Mutating an antibody Fv against a bacterial TfoX domain protein

The target is a bacterial TfoX N-terminal domain-containing protein.

Target sequence: MTMSPNFREYLVDQLEPFGPVTAKRMFGGGGLFRDGTMFALIADDVLYLKADEQNQADFEDRGMGPFFYEKKDRKEPVKMSYWEVPPNVLEDPGELCQWAVRAWEAARRSGTGKKNKKKAGAAPGGAQ

Starting Fv, numbered sequentially along each chain: VH: QITLKESGPTLVKPTQTLTLTCTFSGFSPDDENVLLSWIRQPPGKALEWLASIWGLDVKFYNPSLKSRLTVTKDTSKNQVVLTMTNMDPVDTATYYCARFDALGFSYWGQGTLVTVSS VL: DIQMTQSPSSLSTSVGDRVTITCRASQDIYDDLAWYQQKPGKAPKLLIYDATNLLSGVASRFSGSGSGTDFTFTISSLQPEDVATYFCQQSGGYSFTFGQGTKLEIK

Co-folded model of the target and the binder:
Amino acid sequence: MTMSPNFREYLVDQLEPFGPVTAKRMFGGGGLFRDGTMFALIADDVLYLKADEQNQADFEDRGMGPFFYEKKDRKEPVKMSYWEVPPNVLEDPGELCQWAVRAWEAARRSGTGKKNKKKAGAAPGGAQ
Amino acid sequence: QITLKESGPTLVKPTQTLTLTCTFSGFSPDDENVLLSWIRQPPGKALEWLASIWGLDVKFYNPSLKSRLTVTKDTSKNQVVLTMTNMDPVDTATYYCARFDALGFSYWGQGTLVTVSS
Amino acid sequence: DIQMTQSPSSLSTSVGDRVTITCRASQDIYDDLAWYQQKPGKAPKLLIYDATNLLSGVASRFSGSGSGTDFTFTISSLQPEDVATYFCQQSGGYSFTFGQGTKLEIK
């Protein structure tokens, strides 16, 4: 996994309207955080945003797929709930920030452990 | 309030397998964005990262120790478990459970001293 | 893998003195460096993240500077409660590595 310094800087600049974003490198890749909530994954300089049943259709409708973590010792990759951002969304700060808001909300829902019908609404379920 | 607590044997014989448990609270056990780690410190020496588990089953290991380490998470018990095979006296250390977040290793257990001796 | 070289290994100085501790990374880690304080028998306590940012609730006499490969940790005026071992830690590579520590004592 890789997050280059140039890609890190580009993403932070593009996401400026979304709010203060912290990029943290981990295991060669990275995570993007807002208010302590990780809403994005960077691997091989590709941006993936957190998705759940509320926003996953946005990615599927654009032909994007989830990130798969492959272990050397296993045949089956581990599917993660981070989905690749379409290039035209990535290049448009207004669009990217809208997608980032939905990803951040999905990450907050995951952090609370709420899995009932209220998770389908716009109201986030809790704290990071 | 986030808390972490290590438990397991304090004395292990050479060649035995060590199993340590970290019991945590204050966050959802199935949160996919939580990175829990095992870090050890031999007496008077530097900290050494051993293994991490991200979310449910994405695992990372110290390359120099990878063949001896397994980390697993039991969400029903709020536990992360470290197994380390073929223990040797040089593995005598305090073993910590820690949580890495946007800032760093912000939360640590109190640690448990494991002595490897005949 | 990224090596962290920390110096000095120990330091003995007086209350009120300025303390400076350095870490050097074997590769560019941008600002992916943290500083920890560890008192005997206790777990490390995070003081500084992203090389320069002081955690909330940490005394303002602590500071960090640097980026890339060369990093500095400073205590502007040493207090008796600052007696501890201090470590840097990098997260810019494929693993986490720690400096070997600086044991700080008062004369």

All structures and binding outcomes here are predicted by computation, not measured.

With VH Asp57Ile/Val58Glu/Lys59Ser introduced as the first step, predicted affinity falls. VH Ile57 reaches more of the target, but VH Glu58 gives up valine's contact with target Met80, as does the nearby VH Trp54. A charge may be unwelcome on this nonpolar patch. The starting design remains the parent sequence, the best so far and the basis for the next step.

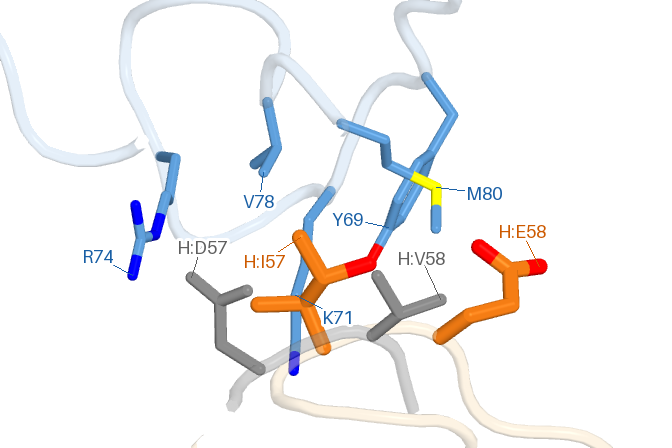
VH Asp57Ile/Val58Glu near target Tyr69, Lys71, Val78 and Met80, with old side chains gray, new ones orange and target residues blue. Each close-up shows one of several predicted models, with close polar atoms joined by dashes; the text counts only contacts that most of the models share.

What happens to predicted binding with VH Glu32His/Ala102Thr and VL Tyr30Gln is that it stays about level. VH His32 forfeits a salt bridge to target Lys50, while VH Thr102 adds contact with target Thr22. Gains and losses may cancel, and the parent sequence stays.

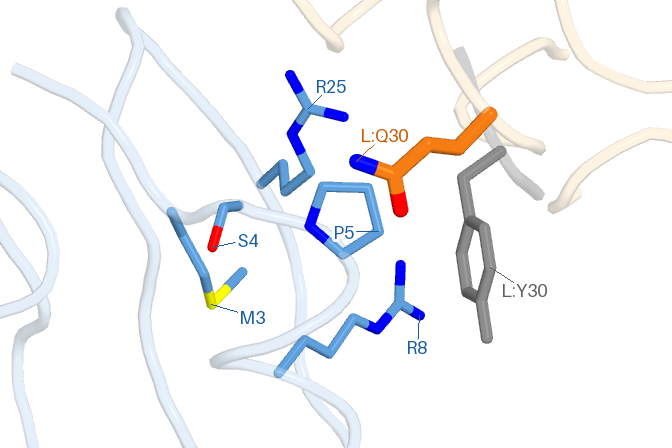
VL Tyr30Gln near target Pro5, Arg8 and Arg25.

Next comes VL Asp32Glu/Gly93Leu/Tyr94Phe. The prediction: much weaker binding. No reliable bound arrangement emerges, so the new contacts are unknown. In the parent sequence, VL Gly93 hydrogen bonds to the backbone of target Phe27 and Gly28, a close approach that leucine might obstruct.

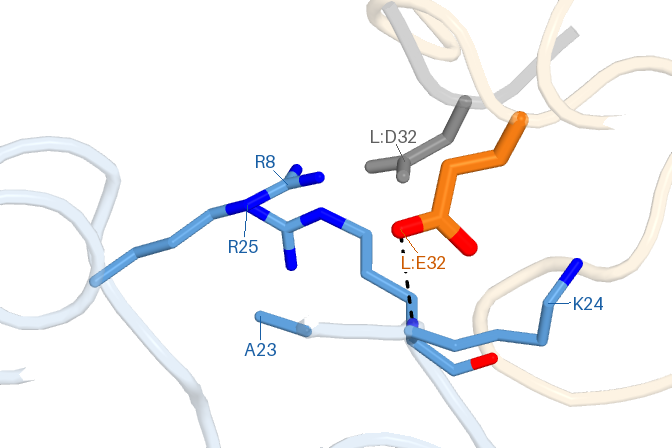
VL Asp32Glu beside target Arg8 and Arg25.

With VH Ala102Met and VL Tyr30Gln/Asp32Tyr in place, modelled affinity drops. VH Met102 keeps its backbone bond to target Lys24, but VL Tyr32 offers target Arg8 a hydrogen bond where aspartate made a salt bridge. Removing an acid from this basic patch is a plausible cost.

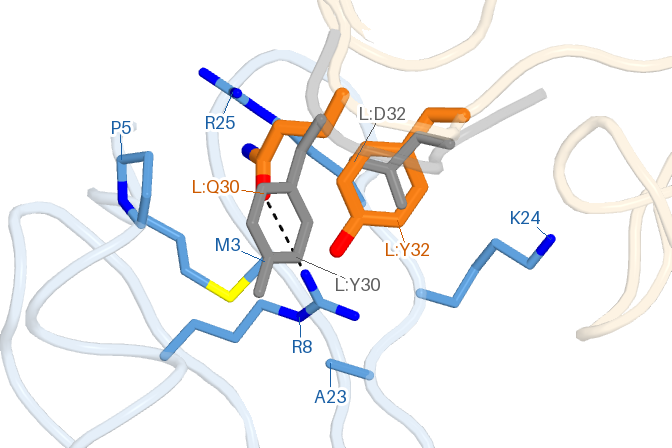
VL Tyr30Gln/Asp32Tyr near target Pro5, Arg8 and Arg25.

Under VH Asp30Trp/Asp57Tyr/Ala102Asn, predicted binding stays roughly put. VH Trp30 finds a new contact with target Lys115, while VH Tyr57 and VH Asn102 touch target Val78 and Phe33 as their predecessors did. The extra bulk brings no clear benefit and is not kept.

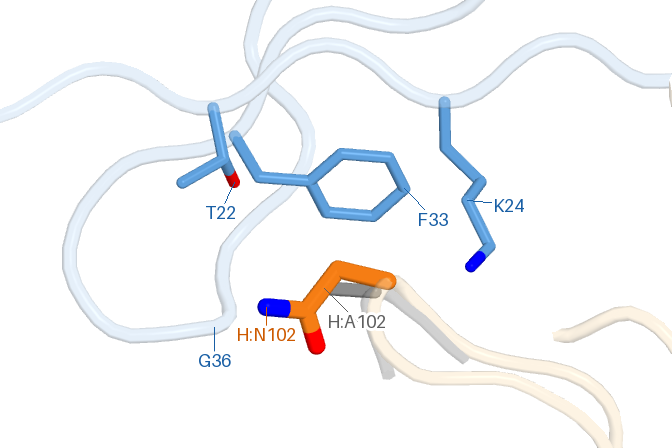
VH Ala102Asn beside target Lys24 and Phe33.

For VH Leu35His/Asp101Ser/Ala102Ser, the predicted call is a large loss of binding. VH His35 still meets target Phe27, but is more polar than leucine. Backbone hydrogen bonds vanish between VH Leu103 and target Lys24, and between VL Gly93 and target Phe27, suggesting that the loops sit less snugly.

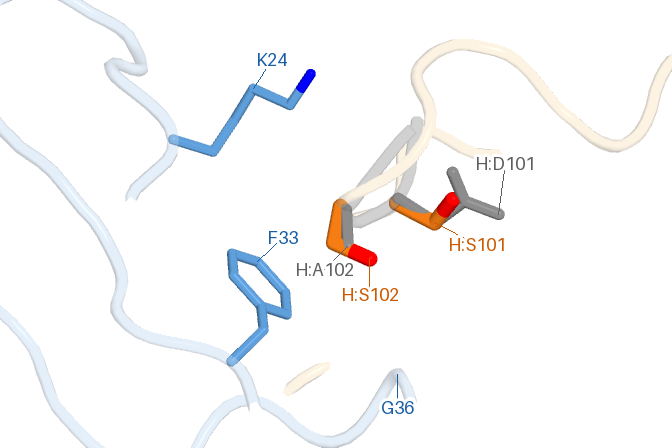
VH Asp101Ser/Ala102Ser near target Lys24, Phe33 and Gly36.

With VH Ser52Gly/Phe60Met and VL Gly93Asp introduced, computed affinity falls steeply. The complex is too uncertain to read. In the parent sequence, VH Phe60 lies against target Met1, Phe27 and Tyr69, so losing its ring could matter, as could again replacing VL Gly93.

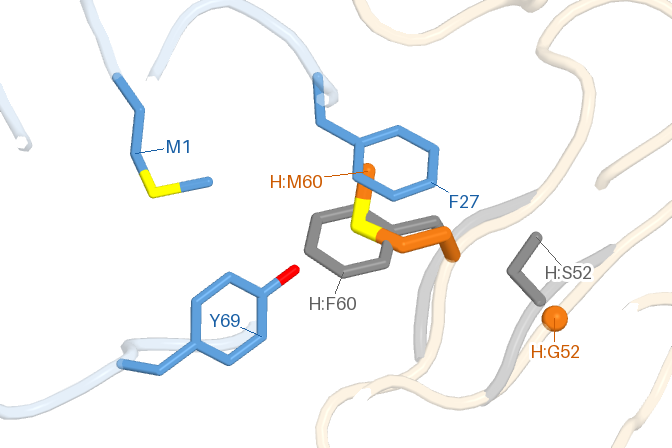
VH Ser52Gly/Phe60Met laid onto the parent sequence's pose, near target Met1, Phe27 and Tyr69.

What VH Asp30Gln/Asp31Tyr/Trp54Ile does to predicted binding is lower it. VH Trp54 spans target Met38, Leu41 and Met80, whereas isoleucine reaches only Met38. The binder also shifts, and VH Glu32 loses its links to target Lys50 and Ser81, so the smaller side chain need not be the cause.

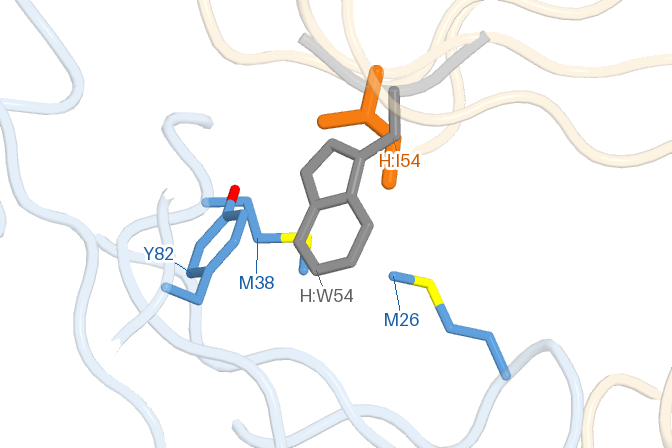
VH Trp54Ile near target Met26, Met38 and Tyr82, with the old binder laid onto the new pose.

The next step is VH Lys59Glu with VL Ser91Asn/Tyr94Glu. The prediction: stronger binding. VH Lys59 holds a positive charge close to target Lys71, and glutamate turns that likely repulsion into a salt bridge while keeping the backbone bond to target Tyr69. VL Asn91 hydrogen bonds to the backbone of target Arg25, which serine only grazed. Together these gains may outweigh the loss of VL Tyr94's packing against target Phe27. This becomes the parent sequence.

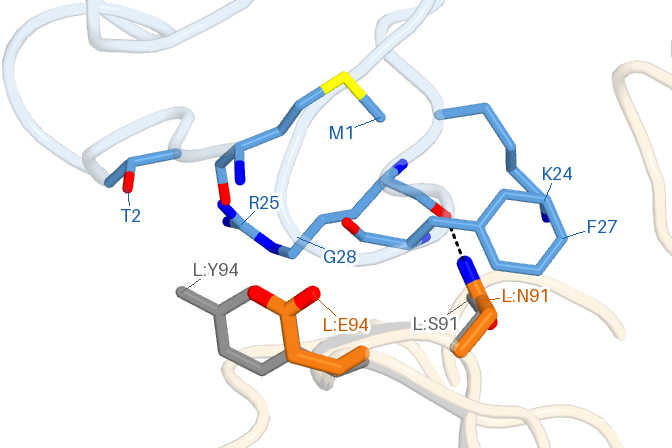
VL Ser91Asn/Tyr94Glu near target Arg25, Phe27 and Gly28.

With VH Leu35Trp/Trp54Gln/Tyr61Asp added, predicted affinity declines. VH Trp35 touches more of the target and VH Asp61 pairs with target Lys72, but VH Gln54 largely leaves the patch of target Met38, Leu41, Met80 and Tyr82. That mostly nonpolar surface probably prefers a hydrophobic partner.

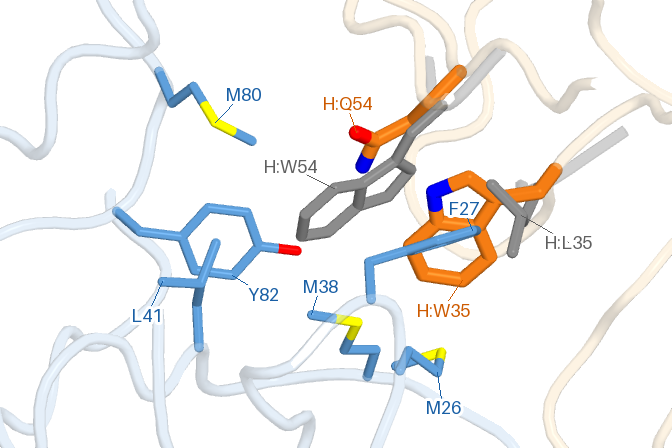
VH Leu35Trp/Trp54Gln near target Phe27, Met38 and Met80.

What happens with VH Phe100Tyr and VL Gly92Ala/Phe96Asn is that modelled binding goes down. VH Tyr100 preserves the contacts with target Lys24 and Met26, but VL Asn96 only brushes target Phe27. Losing that aromatic pairing is a likely contributor, and VH Asn33 also drops its hydrogen bond to target Tyr82.

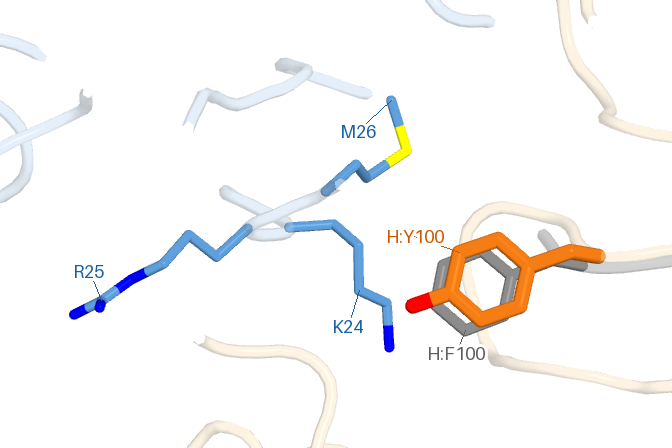
VH Phe100Tyr beside target Lys24, Arg25 and Met26.

For VH Phe60Arg/Ala102Ser with VL Asn91Thr, the prediction is far weaker binding. Most contacts survive, although VH Arg60 no longer reaches target Met1 and VH Trp54 parts from target Met80. A charge beside target Phe27 and Tyr69 may be costly, but the contacts do not explain so large a drop.

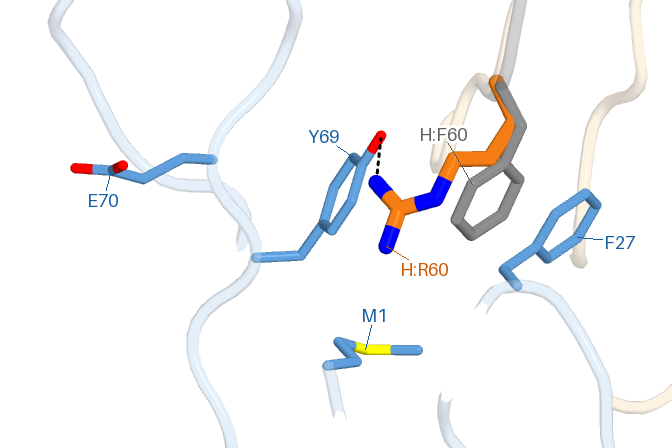
VH Phe60Arg near target Met1, Phe27 and Tyr69.

With VH Asp57Ile and VL Asp31Asn/Glu94Asp introduced, predicted affinity holds about steady. VH Ile57 rests on target Val78 as aspartate did, and VL Asn31 trades a salt bridge to target Arg8 for a hydrogen bond. Both positions seem tolerant, and the parent sequence is unchanged.

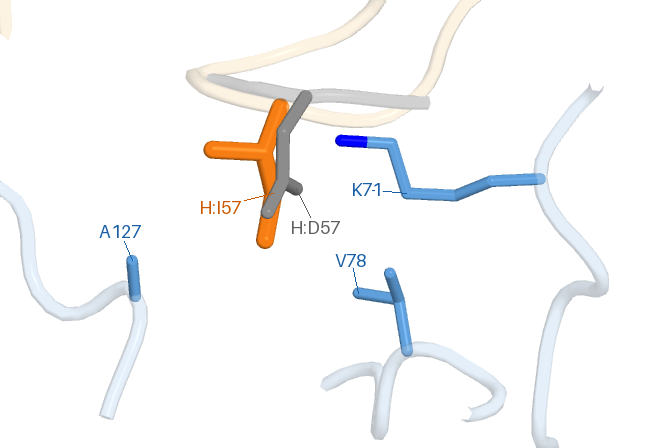
VH Asp57Ile beside target Lys71 and Val78.

Under VH Tyr61Trp/Phe100Asn and VL Glu94Phe, computed binding goes down. VL Phe94 restores packing against target Phe27 and Gly28, and VH Trp61 still meets target Lys72. However, VH Asn100 gives up most of the ring's contact with target Lys24 and Met26, which may be the greater effect.

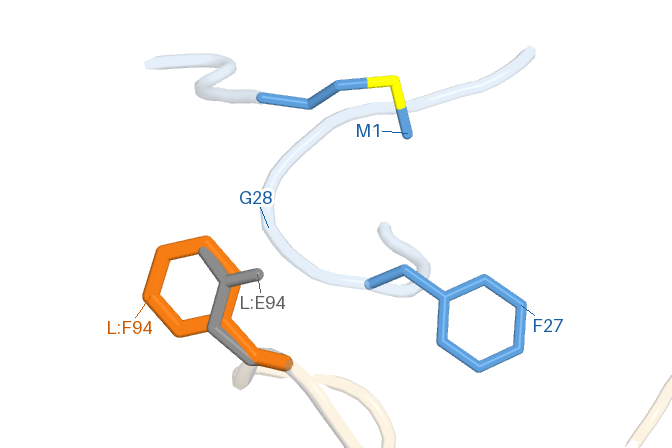
VL Glu94Phe near target Met1, Phe27 and Gly28.

Next comes VH Trp54Leu/Asp57Glu/Val58Ala. The prediction: improved binding. VH Leu54 retains only target Met38 from tryptophan's broad footprint, VH Glu57 stays on target Val78, and VH Ala58 still meets target Tyr69 and Met80. Meanwhile VH Asn33 moves its hydrogen bond from the backbone of target Met38 to that of Ala107. Smaller nonpolar side chains may let the loops settle better, though no single mutation can be credited. This becomes the parent sequence.

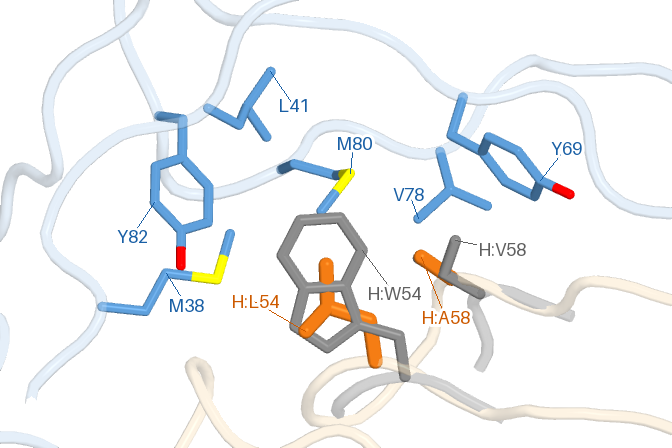
VH Trp54Leu/Val58Ala near target Met38, Tyr69 and Met80.

With VH Leu54Trp/Glu59Lys and VL Glu94Asp in place, expected affinity falls. Tryptophan regains its broad footprint, but VH Lys59 again faces the like charge of target Lys71, and VH Glu32 and VH Asn33 lose hydrogen bonds to the target helix at Ser110 and Ala107. Either reversion could be responsible.

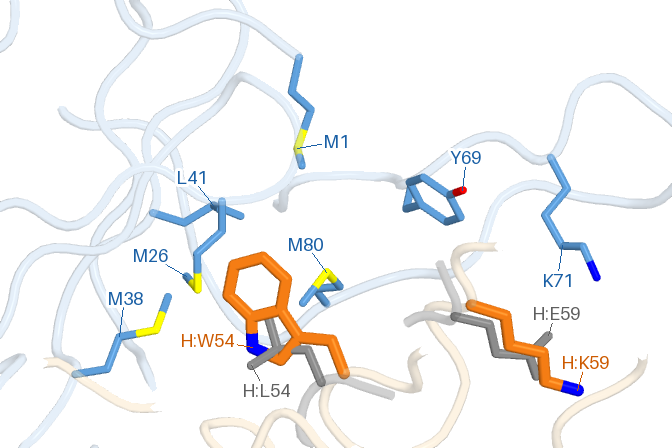
VH Leu54Trp/Glu59Lys near target Met38, Lys71 and Met80.

What happens with VH Glu32Asp and VL Tyr30Asp/Glu94Asp is that predicted binding hardly moves. The shorter VH Asp32 keeps the salt bridge to target Lys50 but loses the one to Lys115. VL Asp30 exchanges tyrosine's packing for salt bridges to target Arg8 and Arg25. The trade appears even and is not carried forward.

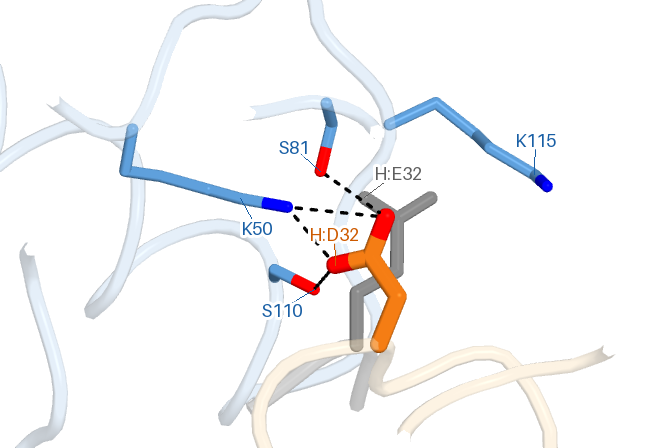
VH Glu32Asp near target Lys50, Ser81, Ser110 and Lys115.

The best design overall carries VH Trp54Leu/Asp57Glu/Val58Ala/Lys59Glu and VL Ser91Asn/Tyr94Glu. It is predicted to bind far better than the starting design, with a confidently modelled interface.

Final sequence: VH: QITLKESGPTLVKPTQTLTLTCTFSGFSPDDENVLLSWIRQPPGKALEWLASILGLEAEFYNPSLKSRLTVTKDTSKNQVVLTMTNMDPVDTATYYCARFDALGFSYWGQGTLVTVSS VL: DIQMTQSPSSLSTSVGDRVTITCRASQDIYDDLAWYQQKPGKAPKLLIYDATNLLSGVASRFSGSGSGTDFTFTISSLQPEDVATYFCQQNGGESFTFGQGTKLEIK

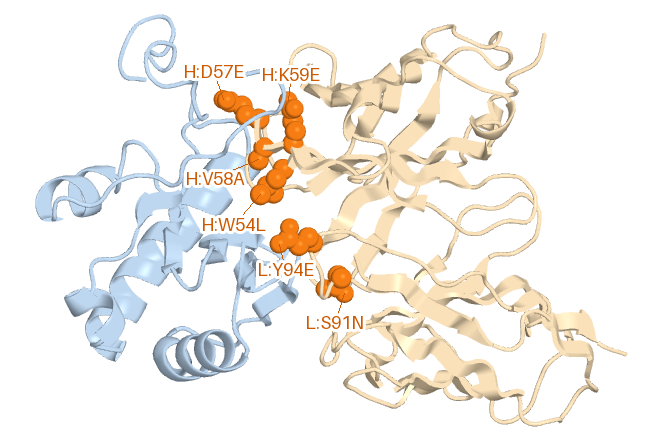
The whole final complex, with the target pale blue, the binder pale orange and mutated side chains as orange spheres.

The predictions favor a binder that surrounds target Met26 and Phe27 with hydrophobic side chains: VH Leu35, VH Phe60, VH Phe100 and VL Phe96. Backbone hydrogen bonds secure the same stretch, from VH Ala102 and VH Leu103 to target Lys24 and from VL Gly93 to target Gly28, while VL Asn91 reaches the backbone of target Arg25. Modest nonpolar residues at VH 54 and 58 suit target Met38, Tyr69 and Met80.

Around that center, the predictions favor acids facing the target's basic residues: VH 59 opposite Lys71, VH 32 opposite Lys50, and VL 32 near Arg8 and Arg25. VH 57 and VL 30 appear more forgiving. Because the mutations came in groups, the warnings are inferences: avoid polar replacements in the hydrophobic center, a larger residue in place of VL Gly93, and a positive charge at VH 59.